Reshaping a helical minibinder on the strands of an MmpS family protein

A face built from β-strands is hard to grip, because a binder must cover scattered hydrophobic side chains while finding partners for the hydroxyls, backbone groups and charges between them. The site on this MmpS family transport accessory protein from Mycobacteriaceae poses that problem to a 73-residue minibinder.

Target: MYKAHQSSEPGAVMAVPPPQAPEEFTPKHMTYELFGDVGSGGMLSYIDVDGYPHEVNLTELPWSHVETTNLSVVSGSISAQVHGGQVGCRMLVDDVVRDEQTATRQDADVTCRVKSA

Starting binder: MFKKKFKSKQEEIIFRQIVYEMYFKIKIKFGNDIKVGDVMKINFKEFYKDDYSEEEIEDALEEFKEMIKEMLN

Nothing here is measured: all structures and effects on binding are computed predictions. Each round makes substitutions in the template, the best binder so far, and is judged against it. Initially, the binder's first helix lies across the strands, while its Asp51, Tyr52 and Glu56 meet target Arg113 and Lys115.

Round 1 combines p.Ile13Leu, p.Phe24Met and p.Glu56Gly, giving a much poorer predicted binder. Phe24 covers target Met43, Leu44, Ser45, Ser79 and Ala80; the flexible methionine moves toward Ile47 and Ser77, and the pose shifts. Leu13 loses target Gly51, and glycine cannot keep the salt bridge to target Lys115. The template stays.

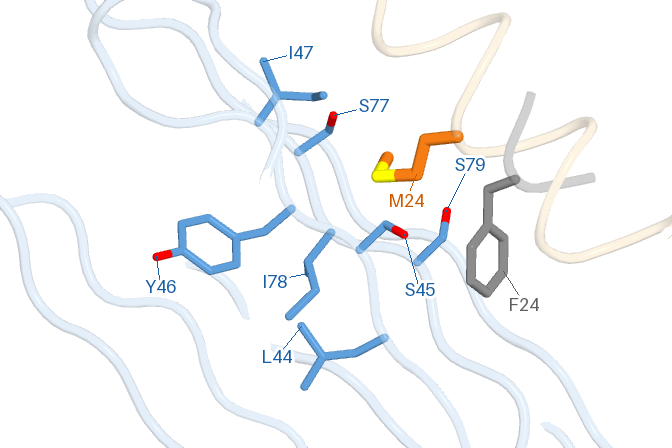
p.Phe24Met beside target Ser45, Ile47, Ser77 and Ser79, with the old side chain gray, the new one orange and target residues blue. Each close-up shows one of several predicted models, with close polar atoms joined by dashes; the discussion ignores those that don't recur across predictions.

With p.Phe24Thr, p.Lys25Asn, p.Tyr48Thr and p.Glu56Tyr, round 2 yields a poorer predicted binder. Thr24 hydrogen-bonds to target Ser45 but covers little of the ring's former patch. The salt bridges from positions 25 and 56 to target Asp109 and Lys115 disappear, and the pose shifts. One hydrogen bond seems inadequate compensation.

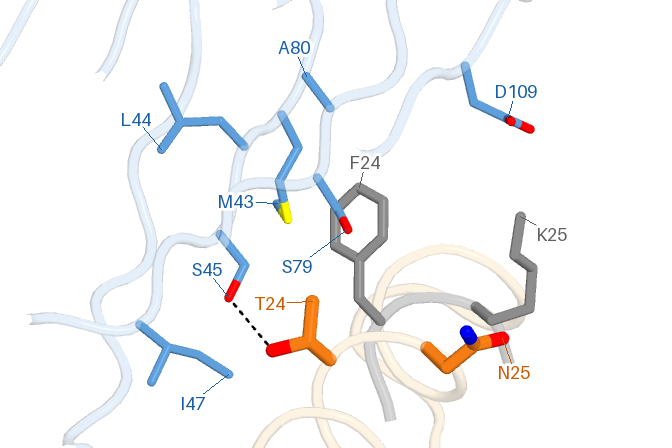
p.Phe24Thr and p.Lys25Asn with target Met43, Ser45, Ser79 and Asp109.

Round 3 introduces p.Gln10Lys, p.Asp33Asn and p.Asn43Tyr. The variant is a far poorer predicted binder and finds no reliable placement. Of the replaced residues, only Gln10 steadily touches the target, at Val73 and Ser75. A charge may be unwelcome there, though the loop substitutions could also matter.

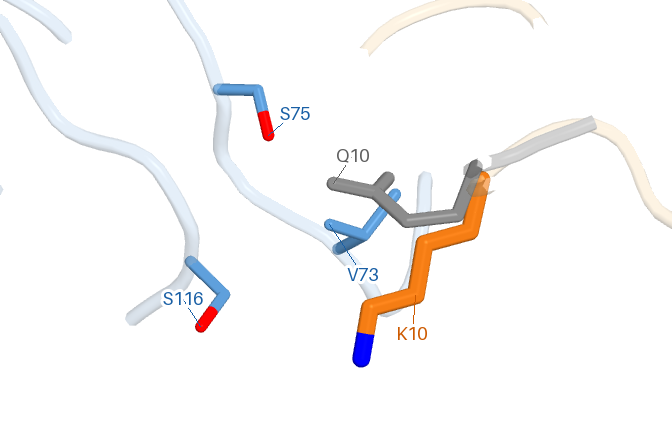
p.Gln10Lys near target Val73, Ser75 and Ser116.

In round 4, p.Ile13Val, p.Glu21Asp and p.Asp51Glu make a poorer predicted binder. Both acids still pair with target Arg113, but the shorter Asp21 misses target Ser77, Glu51 stops packing against the arginine, and Val13 loses target Gly51. Binder Lys25 also leaves target Asp109 and approaches the like-charged Arg113. Reach apparently matters alongside charge.

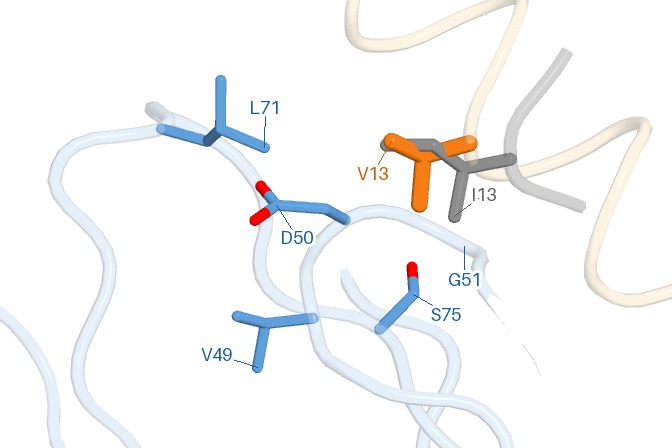
p.Ile13Val beside target Asp50 and Gly51.

Round 5 pairs p.Tyr23Asn with p.Asp51Ser, and the result is a better predicted binder. Ser51 replaces the salt bridge to target Arg113 with a hydrogen bond, and binder Tyr48 now rests against that arginine. Position 23 only grazes target Glu55 either way. These contacts do not clearly explain the gain, but both substitutions enter the template.

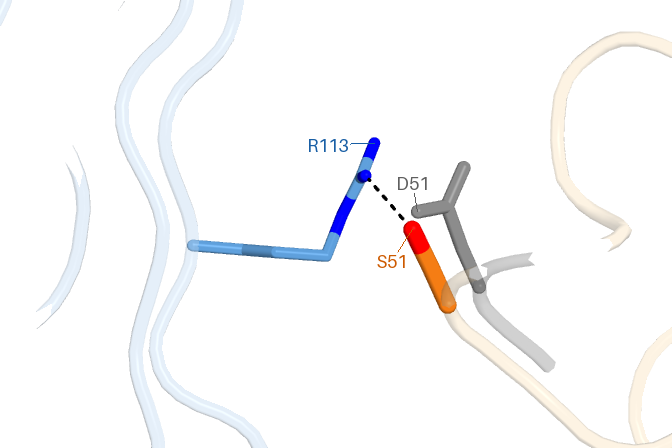
p.Asp51Ser beside target Arg113.

Round 6 tries p.Tyr20Arg and p.Glu21Gln, producing a much poorer predicted binder. Arg20 keeps target Pro53 and adds Ile47. Gln21 hydrogen-bonds to target Ser77 and Arg113 but, being neutral, forms no salt bridge, and binder Arg16 loses its bond to the target Asp50 backbone. Lost charge pairing is a plausible cost.

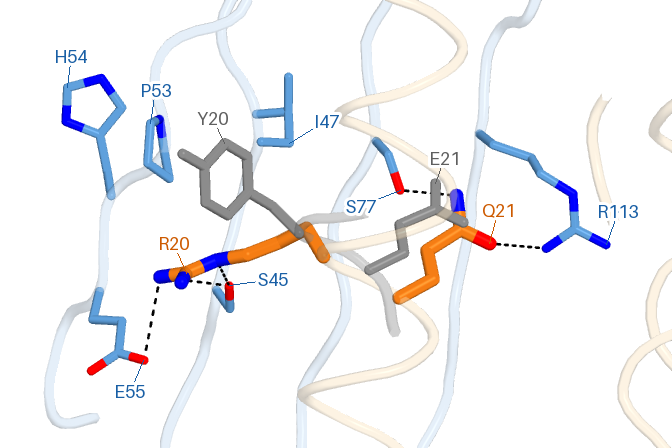
p.Glu21Gln and p.Tyr20Arg with target Ile47, Pro53, Ser77 and Arg113.

The round 7 variant, with p.Gln10Ile and p.Leu61Tyr, is about as good a predicted binder as the template. Ile10 adds target Leu71 to the existing Val73 contact, a reasonable hydrophobic match, while position 61 stays off the interface. Neither is kept.

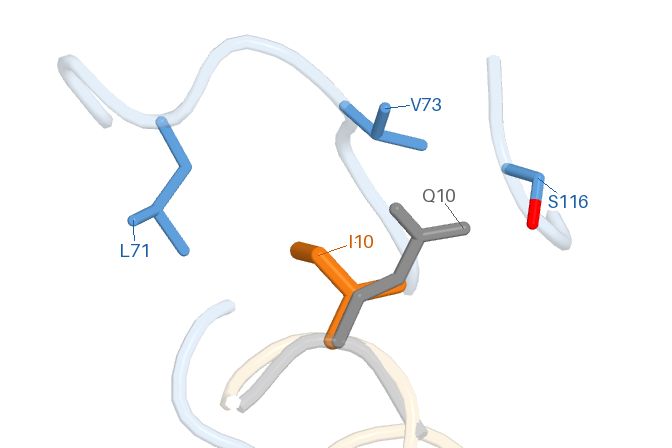
p.Gln10Ile near target Leu71, Val73 and Ser116.

Round 8 applies p.Ile28Val and p.Tyr48Trp and gives a poorer predicted binder. Valine preserves the packing against target Gln81 and Asp109. The bulkier Trp48, however, only brushes target Arg113, and binder Arg16 loses its backbone bond to target Asp50, either of which could contribute.

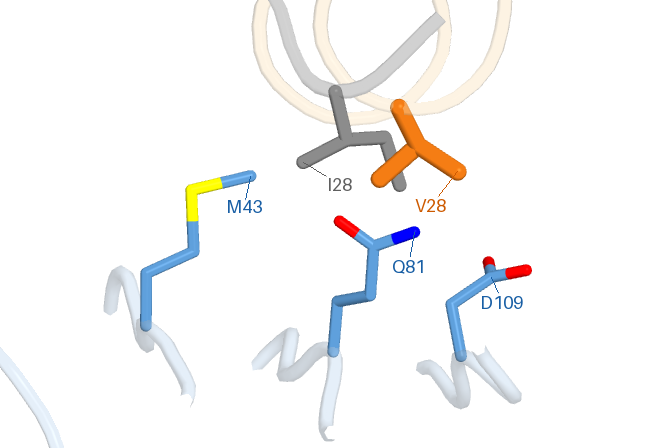
p.Ile28Val among target Met43, Gln81 and Asp109.

In round 9, p.Lys25Leu accompanies p.Ile28Val, making a better predicted binder and a new template. Val28 again keeps its neighbors, while Leu25 gives up the salt bridge to target Asp109 and makes no lasting contact. That bridge is evidently dispensable. Leucine's preference for helices may help, but the contacts show no cause.

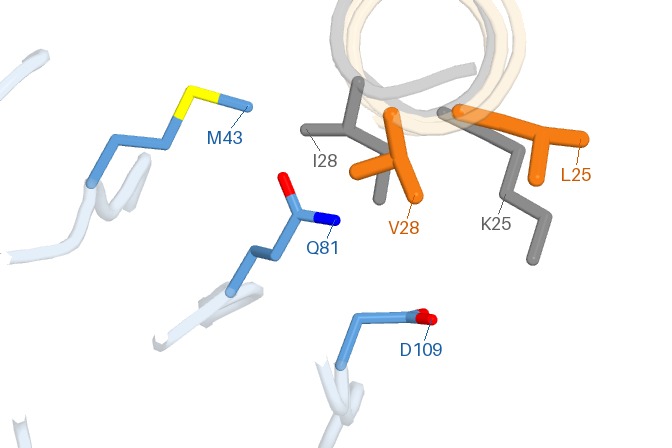
p.Ile28Val and p.Lys25Leu with target Met43, Gln81 and Asp109.

Round 10 brings p.Gln17Ile, p.Asn23Val, p.Phe24Val and p.Ser51Glu, for a far poorer predicted binder. Ile17 still lies against target Ile47 but lacks the amide that bonds to the target Gly76 backbone. Val24 scarcely reaches target Ser45 and Ser79. Glu51 gains a backbone bond to target Lys115, apparently too little to offset those losses.

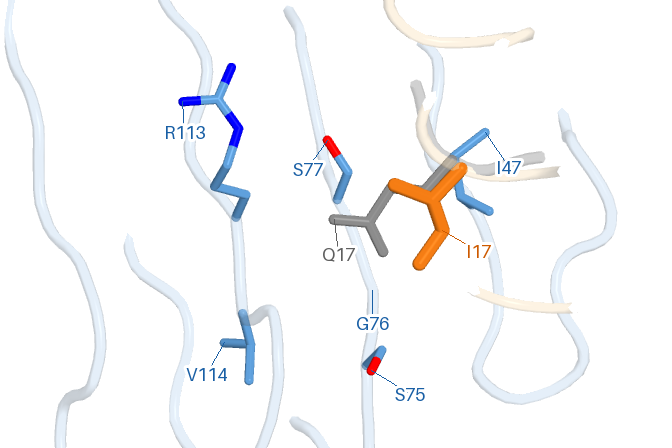
p.Gln17Ile beside target Ile47, Ser75, Gly76 and Ser77.

Together, p.Gln10Asn, p.Glu21Trp, p.Lys27Phe and p.Ser53Phe make round 11 a much poorer predicted binder, with no dependable pose. Aromatic rings replace the binder's partners for target Arg113 and Glu55, Glu21 and Lys27. Crowding those charges without pairing them is a likely penalty.

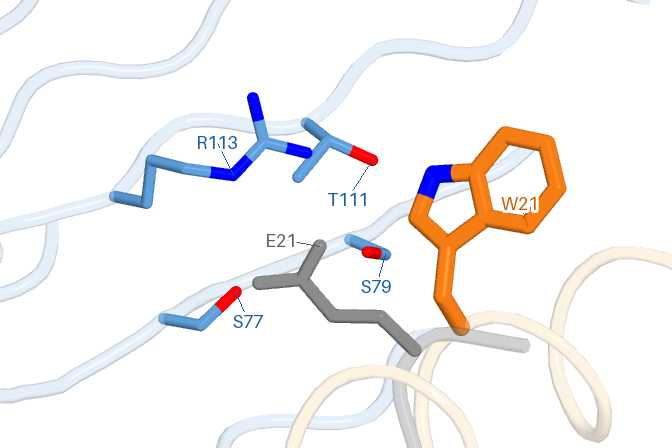
p.Glu21Trp, overlaid on the template's pose, with target Ser77, Thr111 and Arg113.

Round 12 combines p.Gln10Ile and p.Ser51Asp, giving neither a better nor a poorer predicted binder to any clear degree. Ile10 keeps target Val73 but forfeits hydrogen bonds to Ser75 and Ser116. Binder Gln17 picks up Ser75, and Asp51 restores the salt bridge to target Arg113. The exchanges may cancel, and the template stands.

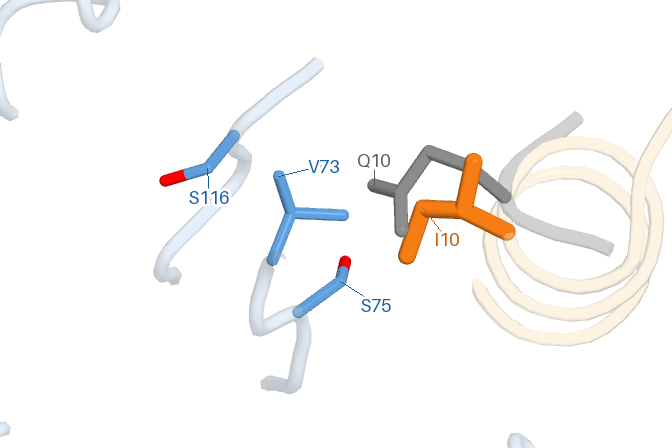
p.Gln10Ile near target Val73, Ser75 and Ser116.

For round 13, the substitutions are p.Val28Ile, p.Ile42Lys and p.Ser51Asp, and the variant is a far poorer predicted binder. Locally it looks sound: Ile28 adds a backbone bond to target Gln81, and Asp51 pairs with target Arg113, although binder Gln10 loses target Ser75. Lys42 makes no steady target contact, so it might instead unsettle the binder's fold.

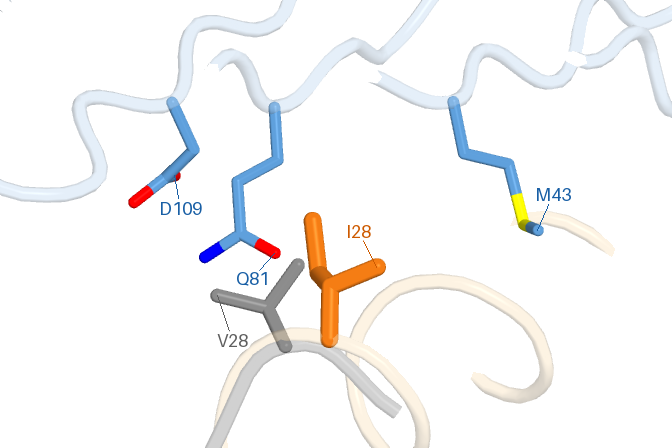
p.Val28Ile among target Met43, Gln81 and Asp109.

Round 14 tests p.Ile14Asn with p.Asp33Asn. This is a much poorer predicted binder. Ile14 rests on target Lys115, whereas Asn14 only skims target Ser75, and binder Gln10 and Gln17 lose their bonds to target Ser75 and Gly76. The local polar network seems disturbed, though either substitution could be responsible.

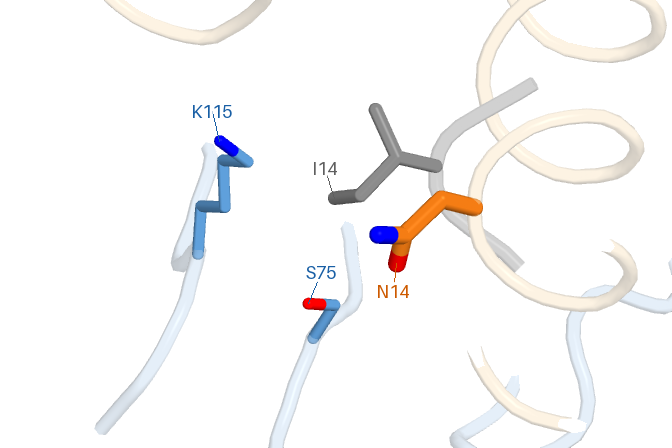
p.Ile14Asn with target Ser75 and Lys115.

From p.Ile18Leu, p.Val28Ile and p.Phe64Leu, round 15 obtains a better predicted binder, and all three are carried forward. Ile28 has the same neighbors as valine, and neither leucine steadily touches the target. Binder Gln17 gains a bond to the target Val114 backbone, and Glu21 and Phe24 reach target Thr111 and Glu55 while shedding other packing. Internal repacking may reseat the helix.

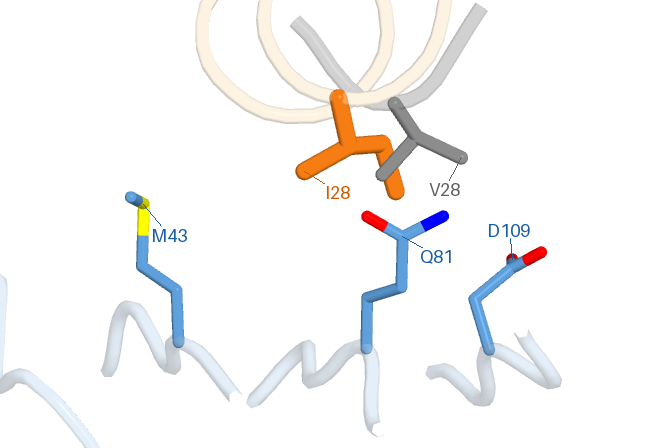
p.Val28Ile with target Met43, Gln81 and Asp109.

Round 16 makes p.Gln10Leu, p.Lys27His, p.Tyr52Glu and p.Glu56Lys, yielding a far poorer predicted binder whose position is uncertain. Lys56 puts a positive charge where glutamate pairs with target Lys115, and Glu52 removes the ring resting on that lysine. Mostly neutral histidine is probably also a weak partner for target Glu55.

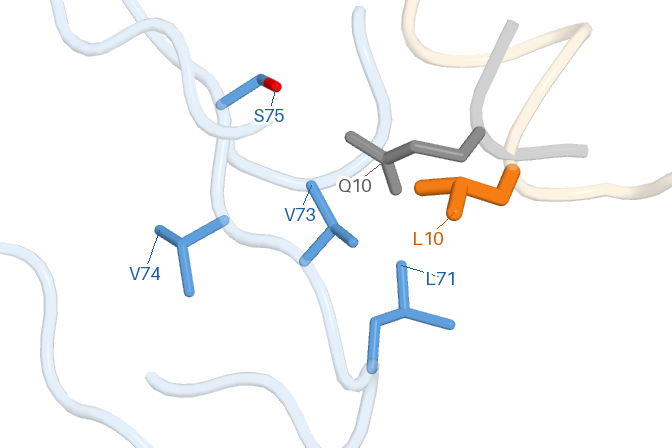
p.Gln10Leu near target Leu71, Val73 and Ser75.

With p.Arg16Lys, p.Phe24Leu and p.Lys27Glu, round 17 is a much poorer predicted binder that settles into no trustworthy pose. Glu27 would face target Glu55, turning attraction into repulsion. Leucine offers less surface than Phe24, and lysine may not reproduce Arg16's hold on target Asp50 and Tyr52.

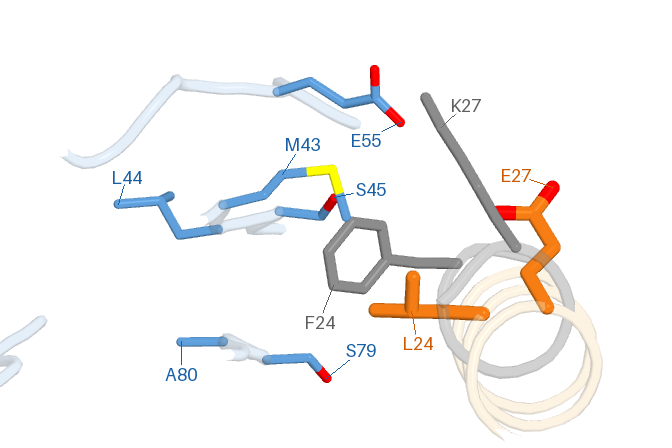
p.Phe24Leu and p.Lys27Glu with target Met43, Ser45, Glu55 and Ser79.

Round 18 joins p.Ile14Asn, p.Ser51Asp, p.Glu62Lys and p.Leu72Asn, giving a better predicted binder that becomes the template. This time Asn14 hydrogen-bonds to target Ser75 and Ser116 while staying against Lys115, and Asp51 forms a salt bridge with target Arg113. Positions 62 and 72 remain off the interface. The contrast with round 14 suggests that asparagine's value depends on the surrounding design.

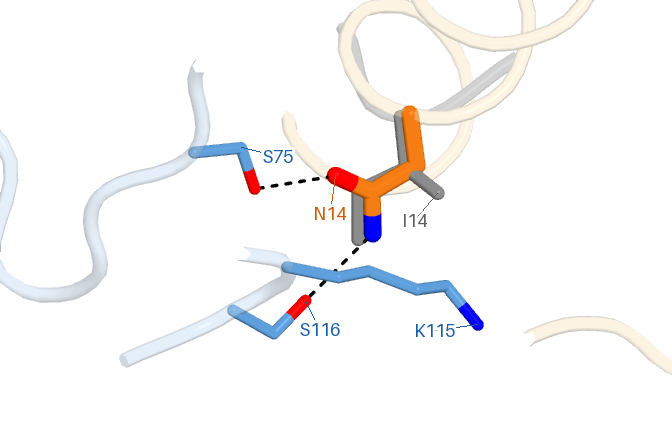
p.Ile14Asn with target Ser75, Lys115 and Ser116.

In round 19, p.Gln10Lys, p.Tyr20Lys and p.Glu21Arg produce a far poorer predicted binder, without a credible docking position. Arg21 would confront target Arg113 with a like charge, while the lysines replace residues lying against hydrophobic target Val73 and Pro53.

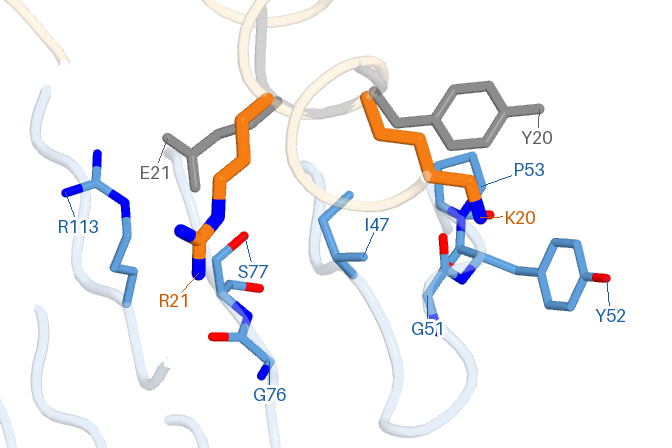
p.Glu21Arg and p.Tyr20Lys, overlaid on the template's pose, with target Ile47, Pro53, Ser77 and Arg113.

The round 18 design is the best overall, a far better predicted binder than the start, with a confidently modelled interface. It carries p.Ile14Asn, p.Ile18Leu, p.Tyr23Asn, p.Lys25Leu, p.Glu62Lys, p.Phe64Leu and p.Leu72Asn; positions 28 and 51 are back to their original residues.

Final binder: MFKKKFKSKQEEINFRQLVYEMNFLIKIKFGNDIKVGDVMKINFKEFYKDDYSEEEIEDALKELKEMIKEMNN

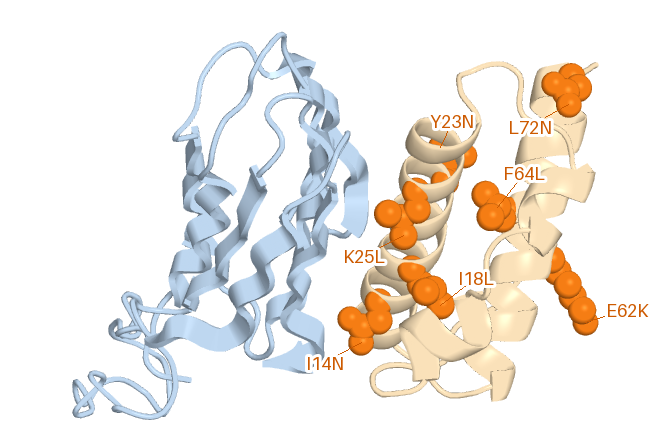
The final complex, with the target pale blue, the binder pale orange and side chains that differ from the start as orange spheres.

Because substitutions come in groups, individual preferences remain inferences. The predictions favor a broad aromatic ring at binder position 24, covering target Met43, Leu44, Ser45 and Ser79, with Tyr20 on target Pro53 and isoleucine or valine at 28. They favor Arg16 and Gln17 bonding to the target's backbone, and matched charges: Glu21 with target Arg113, Lys27 with target Glu55, and Glu56 with target Lys115, which binder Tyr52 also covers.

There is more latitude at binder position 51, where aspartate or serine serves, and at 10, where glutamine or isoleucine does. Asn14 appears useful when it reaches the target's serines, and position 25 needs no charge. The predictions disfavor replacing Phe24 with smaller or flexible residues, shortening or neutralizing Glu21, removing the Gln17 amide, and placing like charges opposite target Glu55, Arg113 or Lys115.